# A helical minibinder against UPF0102 protein C807_01119

The starting design was an 88-residue helical minibinder, modelled against UPF0102 protein C807_01119 from Bacillota.

Target sequence: MNKRALGKKYEEKACQYLESQGMKIVEKNFRCRQGEIDLIGFHGEYLAFVEVKYRAENAGHAAEAVTETKQRKICRTADYYRYRHGIGENRAIRYDVVAIQGEEEKPHIVWYQNAFAHIFR

Starting binder: DEDLDGFNPADRRITERALNAQRNSFKFLMAFIGPSRSALRQLFRYREALKAKYQSKMSSPAAGERFVALIDRLMRELSDEIRRRARQ

Structure prediction before any mutation:
Amino acid sequence: MNKRALGKKYEEKACQYLESQGMKIVEKNFRCRQGEIDLIGFHGEYLAFVEVKYRAENAGHAAEAVTETKQRKICRTADYYRYRHGIGENRAIRYDVVAIQGEEEKPHIVWYQNAFAHIFR
Amino acid sequence: DEDLDGFNPADRRITERALNAQRNSFKFLMAFIGPSRSALRQLFRYREALKAKYQSKMSSPAAGERFVALIDRLMRELSDEIRRRARQ
Repeated sequence: MNKRALGKKYEEKACQYLESQGMKIVEKNFRCRQGEIDLIGFHGEYLAFVEVKYRAENAGHAAEAVTETKQRKICRTADYYRYRHGIGENRAIRYDVVAIQGEEEKPHIVWYQNAFAHIFR
Repeated sequence: DEDLDGFNPADRRITERALNAQRNSFKFLMAFIGPSRSALRQLFRYREALKAKYQSKMSSPAAGERFVALIDRLMRELSDEIRRRARQ
């Protein structure tokens, strides 16, 4: 089993789920020197930067957390995205996590809006 | 919500947004980290970010102070809940 291919599969499931919930996805797998963001989309007034996490049914909390180091990388990448696309401070932004749990055929998907705050630096 | 009745509509919208964000972050932290000192630190950081972002966007300094009072009250309530769950 290819972990990279599995990760892509879960990202696509998250994208389909988010679209079904009213998010307009505008970017997938955005990367720059600062890091990467799995999904970017508009949801209501928010520009949302989304991290997708797979949680095995038997996994513990800490093994699958979005670490502060990862949060900083996501925030730096989001700053570059906003700069590149001319998105100013008037746009409300949000950092979300989509957790996908369970078997591939019957995944449980939970969308955590406002998972973490923007980290300056 | 009676706590929000004294705000003008724009201030109310900002305040509701911030309170909801803090509650949502609490839900995420409980699901991914559990009731712990790390969760308390991250929730505190979120509150500080919300105050820094929104206090000056309120229509007056008085509205800003009321906003801060509500955010701080919610932080105390959520912190107490985290501590309670950690003892279970």

Binder helix 1 ran along the target's N114 loop, with A21 against N114, N24 hydrogen-bonded to it, and S25 bonded to the loop's backbone. Further along, binder F28 and F32 covered a patch around target V97 and Y112. From helix 2, binder Y46 rested on target N114, F116 and A117, while Q42 bonded to target Q71. Salt bridges joined binder R17 to target E45 and binder R45 to target E68.

All structures and outcomes here were computed by modelling, and none was measured. Each mutant was built on and compared with the best so far, which I call the working design.

## Helix 1 along the N114 loop

N20H/A21N/N24G came back with predicted affinity sharply down. Binder N21 gained a hydrogen bond to target N114, but G24 lost the bond and nearly all the packing that asparagine had supplied. Position 20 made no lasting contact either way. Glycine also tends to weaken helices, though the edits were not separated here.

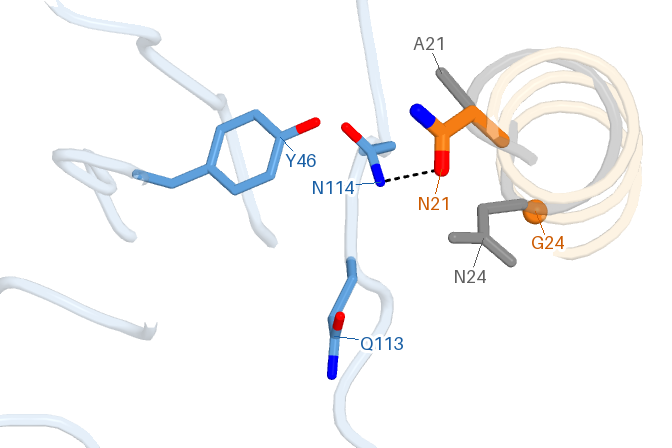
A21N and N24G near target Y46, Q113 and N114, with old side chains gray, new ones orange and target residues blue, as in all close-ups. Throughout, dashed lines are the polar contacts of just the one model drawn; some don't hold up in repeat predictions, and the text doesn't count them.

The modelled complex suggested that R17I/A21N/I33F left binding about unchanged, so it was not kept. I17 gave up the salt bridge to target E45, N21 bonded to target N114 while N24's bond disappeared, and F33 brushed target V66, T67 and Q71. Gains and losses may have cancelled.

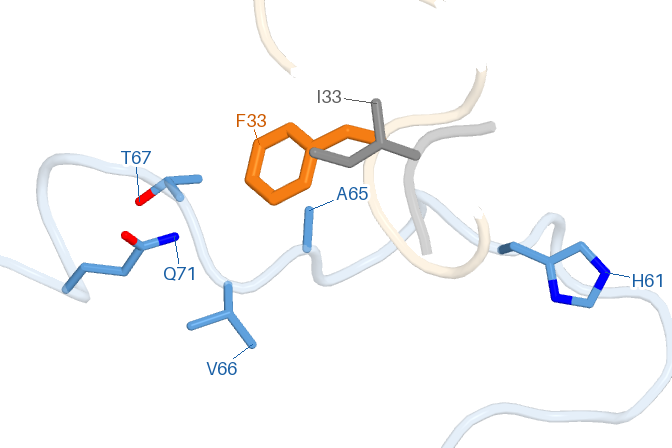
I33F near target H61, A65, V66, T67 and Q71.

As for A21H alone, the binder was predicted to bind far worse. Histidine bonded to target N114, and binder N24 again lost its bond. The previous mutant had survived that exchange, so the bulky ring may have been the greater problem.

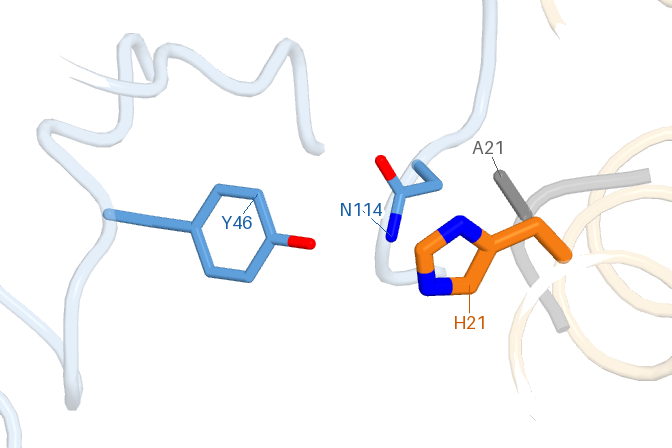
A21H near target Y46 and N114.

## Both contact helices and the outer surface

K27P/S36T/Y46N against the working design gave the latter a plain predicted advantage. Binder N46 bonded to the backbone of target A117 but no longer covered N114 and F116, and N24 and S25 lost bonds to that loop. P27 leaned on target Y112, although proline can distort a helix. T36, like serine before it, stayed clear.

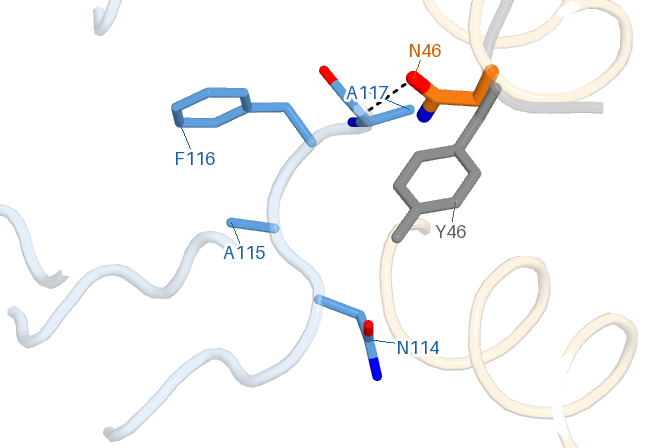
Y46N near target N114, A115, F116 and A117.

A21M/F32Y/R45P sent predicted affinity steeply down, and the model could not place the binder reliably. Methionine added bulk beside target N114, tyrosine added a hydroxyl at the hydrophobic patch, and proline removed the charge facing target E68 while probably straining helix 2. Any of these could have been responsible.

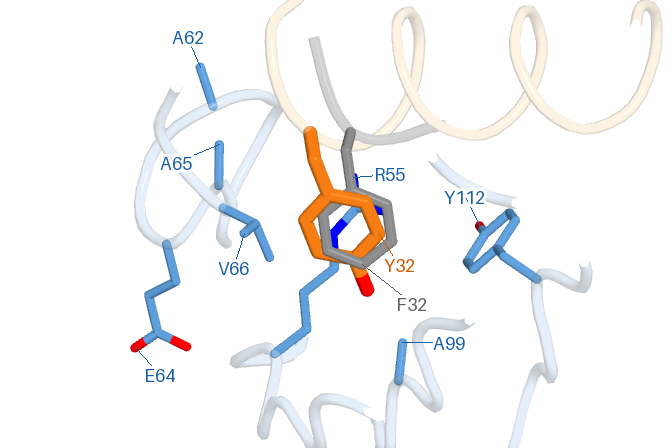
F32Y near target R55, A65, V66, A99 and Y112.

Modelling indicated that S25F loosened binding greatly. Serine had bonded to the backbones of target N114 and A115. Phenylalanine lay against A115 and F116 without those bonds, and binder Y46 lost touch with N114. The close backbone approach probably needed a small residue.

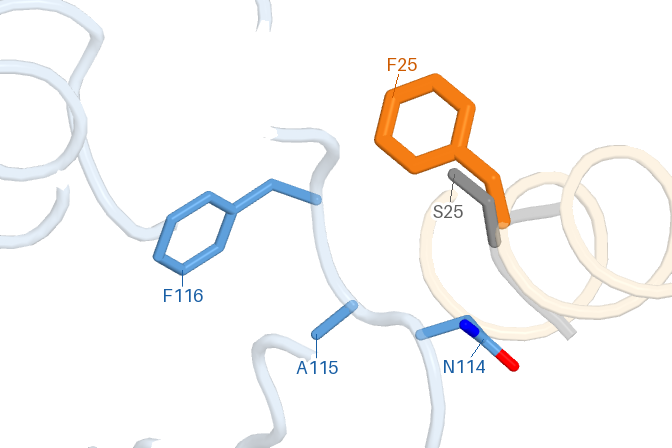
S25F near target N114, A115 and F116.

With N8S/Q55R/E65A, the binder was expected to bind about as well as before. None of these binder positions, in a loop, helix 2 and helix 3, engaged the target before or after. The starting sequence remained the working design.

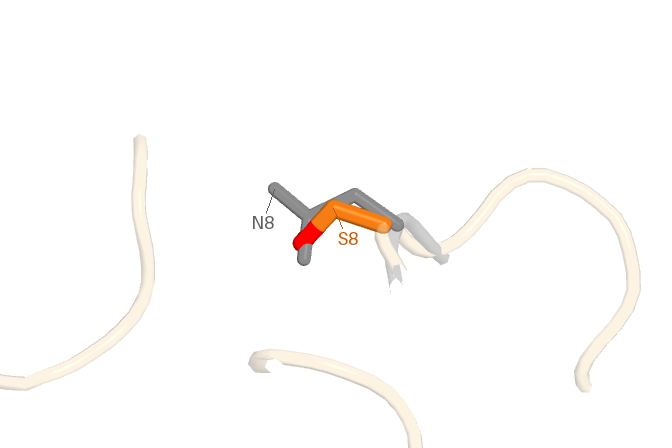
N8S, with no target residue close enough to be drawn.

## The patch around target Y112

F28W lost to the working design by a wide predicted margin. Tryptophan kept phenylalanine's contacts with target V66, V97, Y112 and A115 and added F116. However, binder N24 and Y46 lost interactions with target N114, suggesting that the larger ring shifted the fit along the loop.

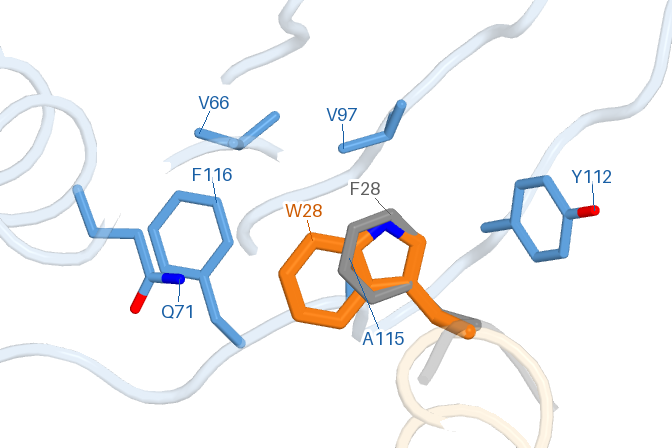
F28W near target V66, V97, Y112, A115 and F116.

Q22L/A31D/S79L raised predicted affinity and became the working design. Like alanine, D31 rested on target Y112, but it also hydrogen-bonded to it, and its backbone bond moved from target H61 to R55. A carboxylate is a good partner for a tyrosine hydroxyl. Positions 22 and 79 stayed off the target, but leucine could have stabilized their helices, so D31 cannot take sole credit.

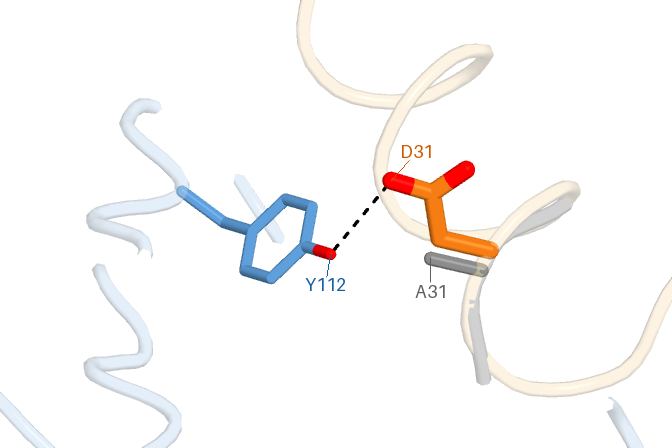
A31D beside target Y112.

The model suggested that A21S/F28M/I33M weakened binding substantially. M28 still reached target V97, Y112 and A115, though without a flat, rigid ring. S21 bonded to target N114, and M33 settled against target E64. Meanwhile, binder N24 switched from N114 to the Q113 backbone, and S25 lost its backbone bond to N114.

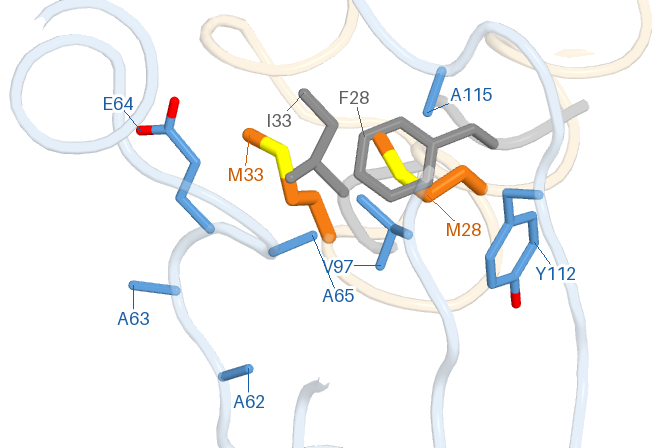
F28M and I33M near target A62, E64, A65, V97, Y112 and A115.

## The N114 loop and helix 2

As for N20H alone, predicted binding stayed about level, and the edit was not kept. Both side chains only grazed target N114. That suggested the first mutant's loss had come from its other edits.

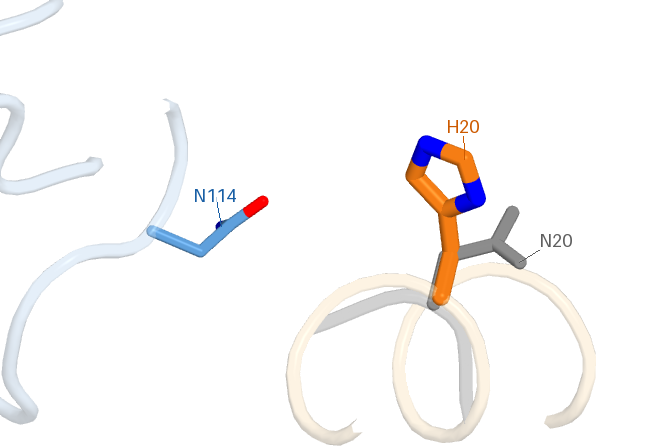
N20H beside target N114.

R13E/A21F/R45Q fell far behind the working design in predicted binding, with no trustworthy placement on the target. Binder R13 and R45 had formed salt bridges with target E45 and E68, respectively. The edits reversed one charge, removed the other and put a large ring beside target N114, all plausible liabilities.

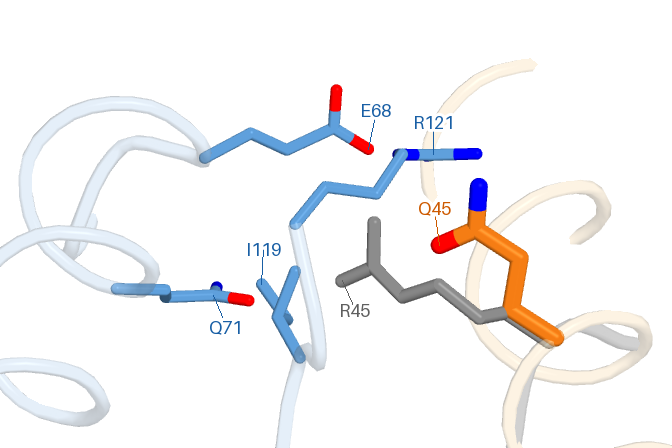
R45Q, with the mutant laid onto the earlier design's pose, near target E68, Q71, I119 and R121.

Y46K drove predicted affinity sharply down. Lysine bonded to target N114 and still touched A117, but lost F116. Binder N24 and S25 also lost their bonds to N114. The aromatic ring had probably helped seat this loop in a way a flexible, charged chain could not.

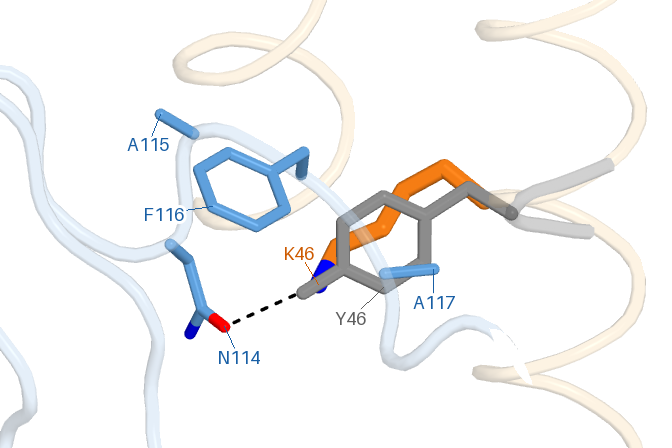
Y46K near target N114, A115, F116 and A117.

In the modelled complex, I33T/Q42R/A49G bound much more weakly. R42 traded glutamine's bond to target Q71 for one to the backbone of target V66. G49 lost a faint contact with target A117, and T33 stayed as peripheral as isoleucine. These modest shifts did not clearly explain the large drop, though glycine may have destabilized helix 2.

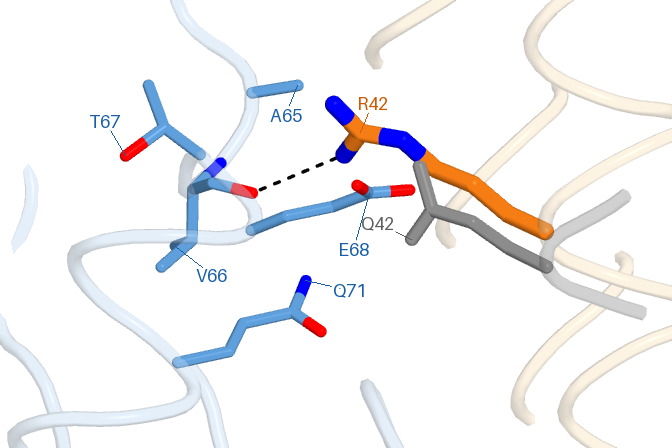
Q42R near target A65, V66, T67, E68 and Q71.

## Around binder F32 and Y46

With K27L/F32Y/Y46F, the binder was predicted to end up far worse. F46 preserved tyrosine's contacts, but Y32 left target R55, A99 and Y112 for K53, and L27 largely withdrew from Y112. Binder N24 and S25 lost their bonds to target N114. The added hydroxyl at 32 was a likely suspect, though never tested alone.

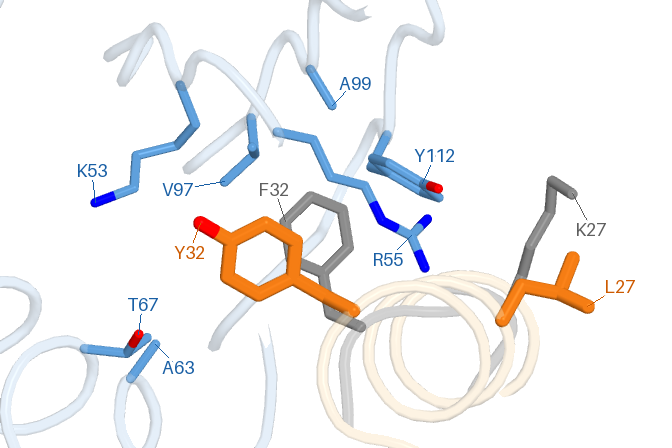
F32Y and K27L near target K53, R55, V97, A99 and Y112.

I33F/Q42I/R45Q against the working design was a heavy predicted loss, and no dependable complex emerged. Isoleucine could not supply Q42's hydrogen bond to target Q71, nor glutamine R45's salt bridge to target E68. Losing both may have unmoored helix 2.

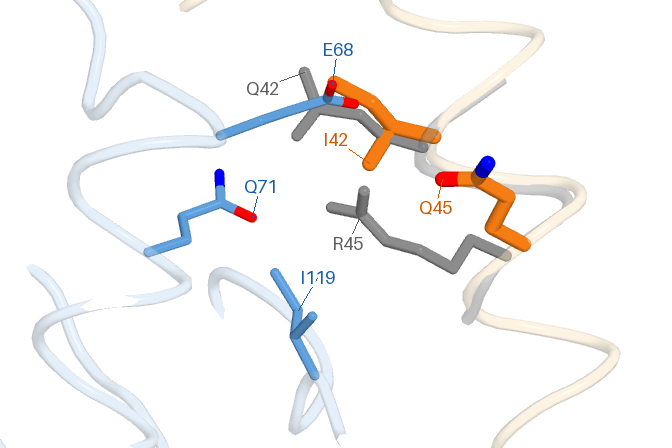
Q42I and R45Q, with the mutant laid onto the earlier design's pose, near target E68, Q71 and I119.

I33F alone moved predicted affinity up and was carried forward. Isoleucine had skimmed target H61 and A65, while phenylalanine skimmed V66 and Q71, so the contacts did not explain the gain. The result did suggest that the previous mutant had suffered from its helix 2 edits.

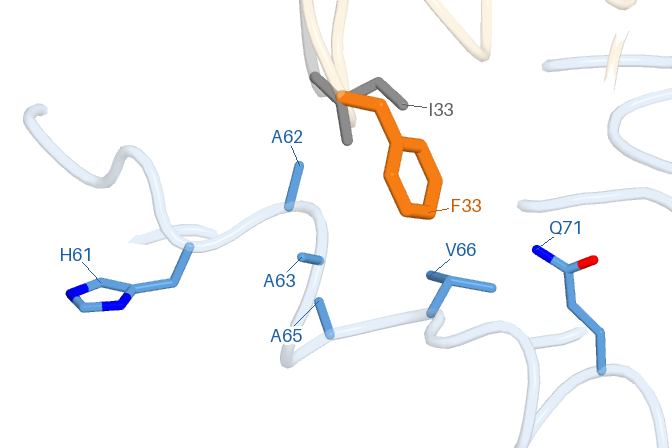
I33F near target H61, A62, A65, V66 and Q71.

The model indicated that D31A/Y46N/S56G loosened binding. A31 lost the hydrogen bond to target Y112, and N46 again gave up target N114 and F116 while bonding to the A117 backbone. Binder N24 and S25 lost loop bonds, as in the earlier Y46N mutant. Position 56 remained off the interface.

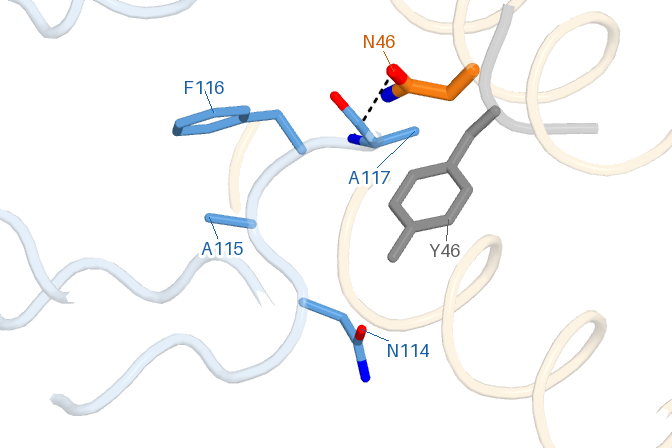
Y46N near target N114, A115, F116 and A117.

## What this target wants from a binder

The best design was the start plus Q22L/A31D/I33F/S79L. It was predicted to bind better than the start, through a confidently modelled interface.

Final binder: DEDLDGFNPADRRITERALNALRNSFKFLMDFFGPSRSALRQLFRYREALKAKYQSKMSSPAAGERFVALIDRLMRELLDEIRRRARQ

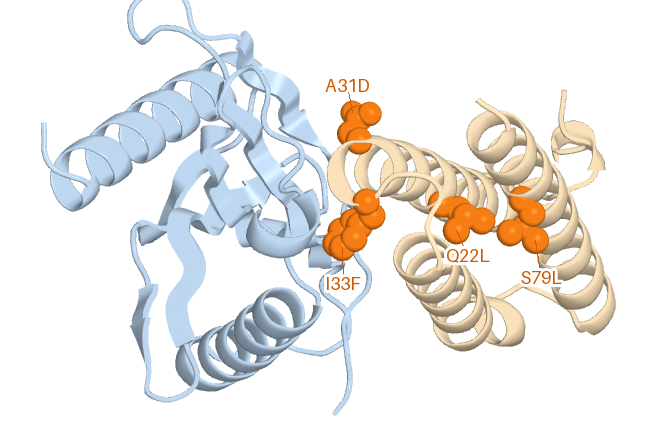
The whole final complex, with the target pale blue, the binder pale orange and side chains that differ from the start as orange spheres.

Along the target's N114 loop, the predictions favored a close fit: small A21, hydrogen-bonding N24 and S25, and an aromatic ring at binder position 46 covering target N114, F116 and A117. Asparagine at 21 was tolerated in one combination, but every mutant with a bulky residue at 21 or 25 fared badly.

At the target's V97 and Y112 patch, they favored phenylalanine at binder positions 28 and 32, with F33 at the rim and probably D31 bonding to Y112. Around the edges, they favored keeping binder R13 and R17 toward target E45, R45 toward target E68, and Q42 toward target Q71, although that evidence came from combined edits.

The predictions argued against enlarging F28, replacing the ring of binder Y46 with lysine or asparagine and, less directly, putting tyrosine at 32 or glycine or proline in the contact helices. A new hydrogen bond or extra contact often failed to help when the existing fit against the N114 loop was disturbed.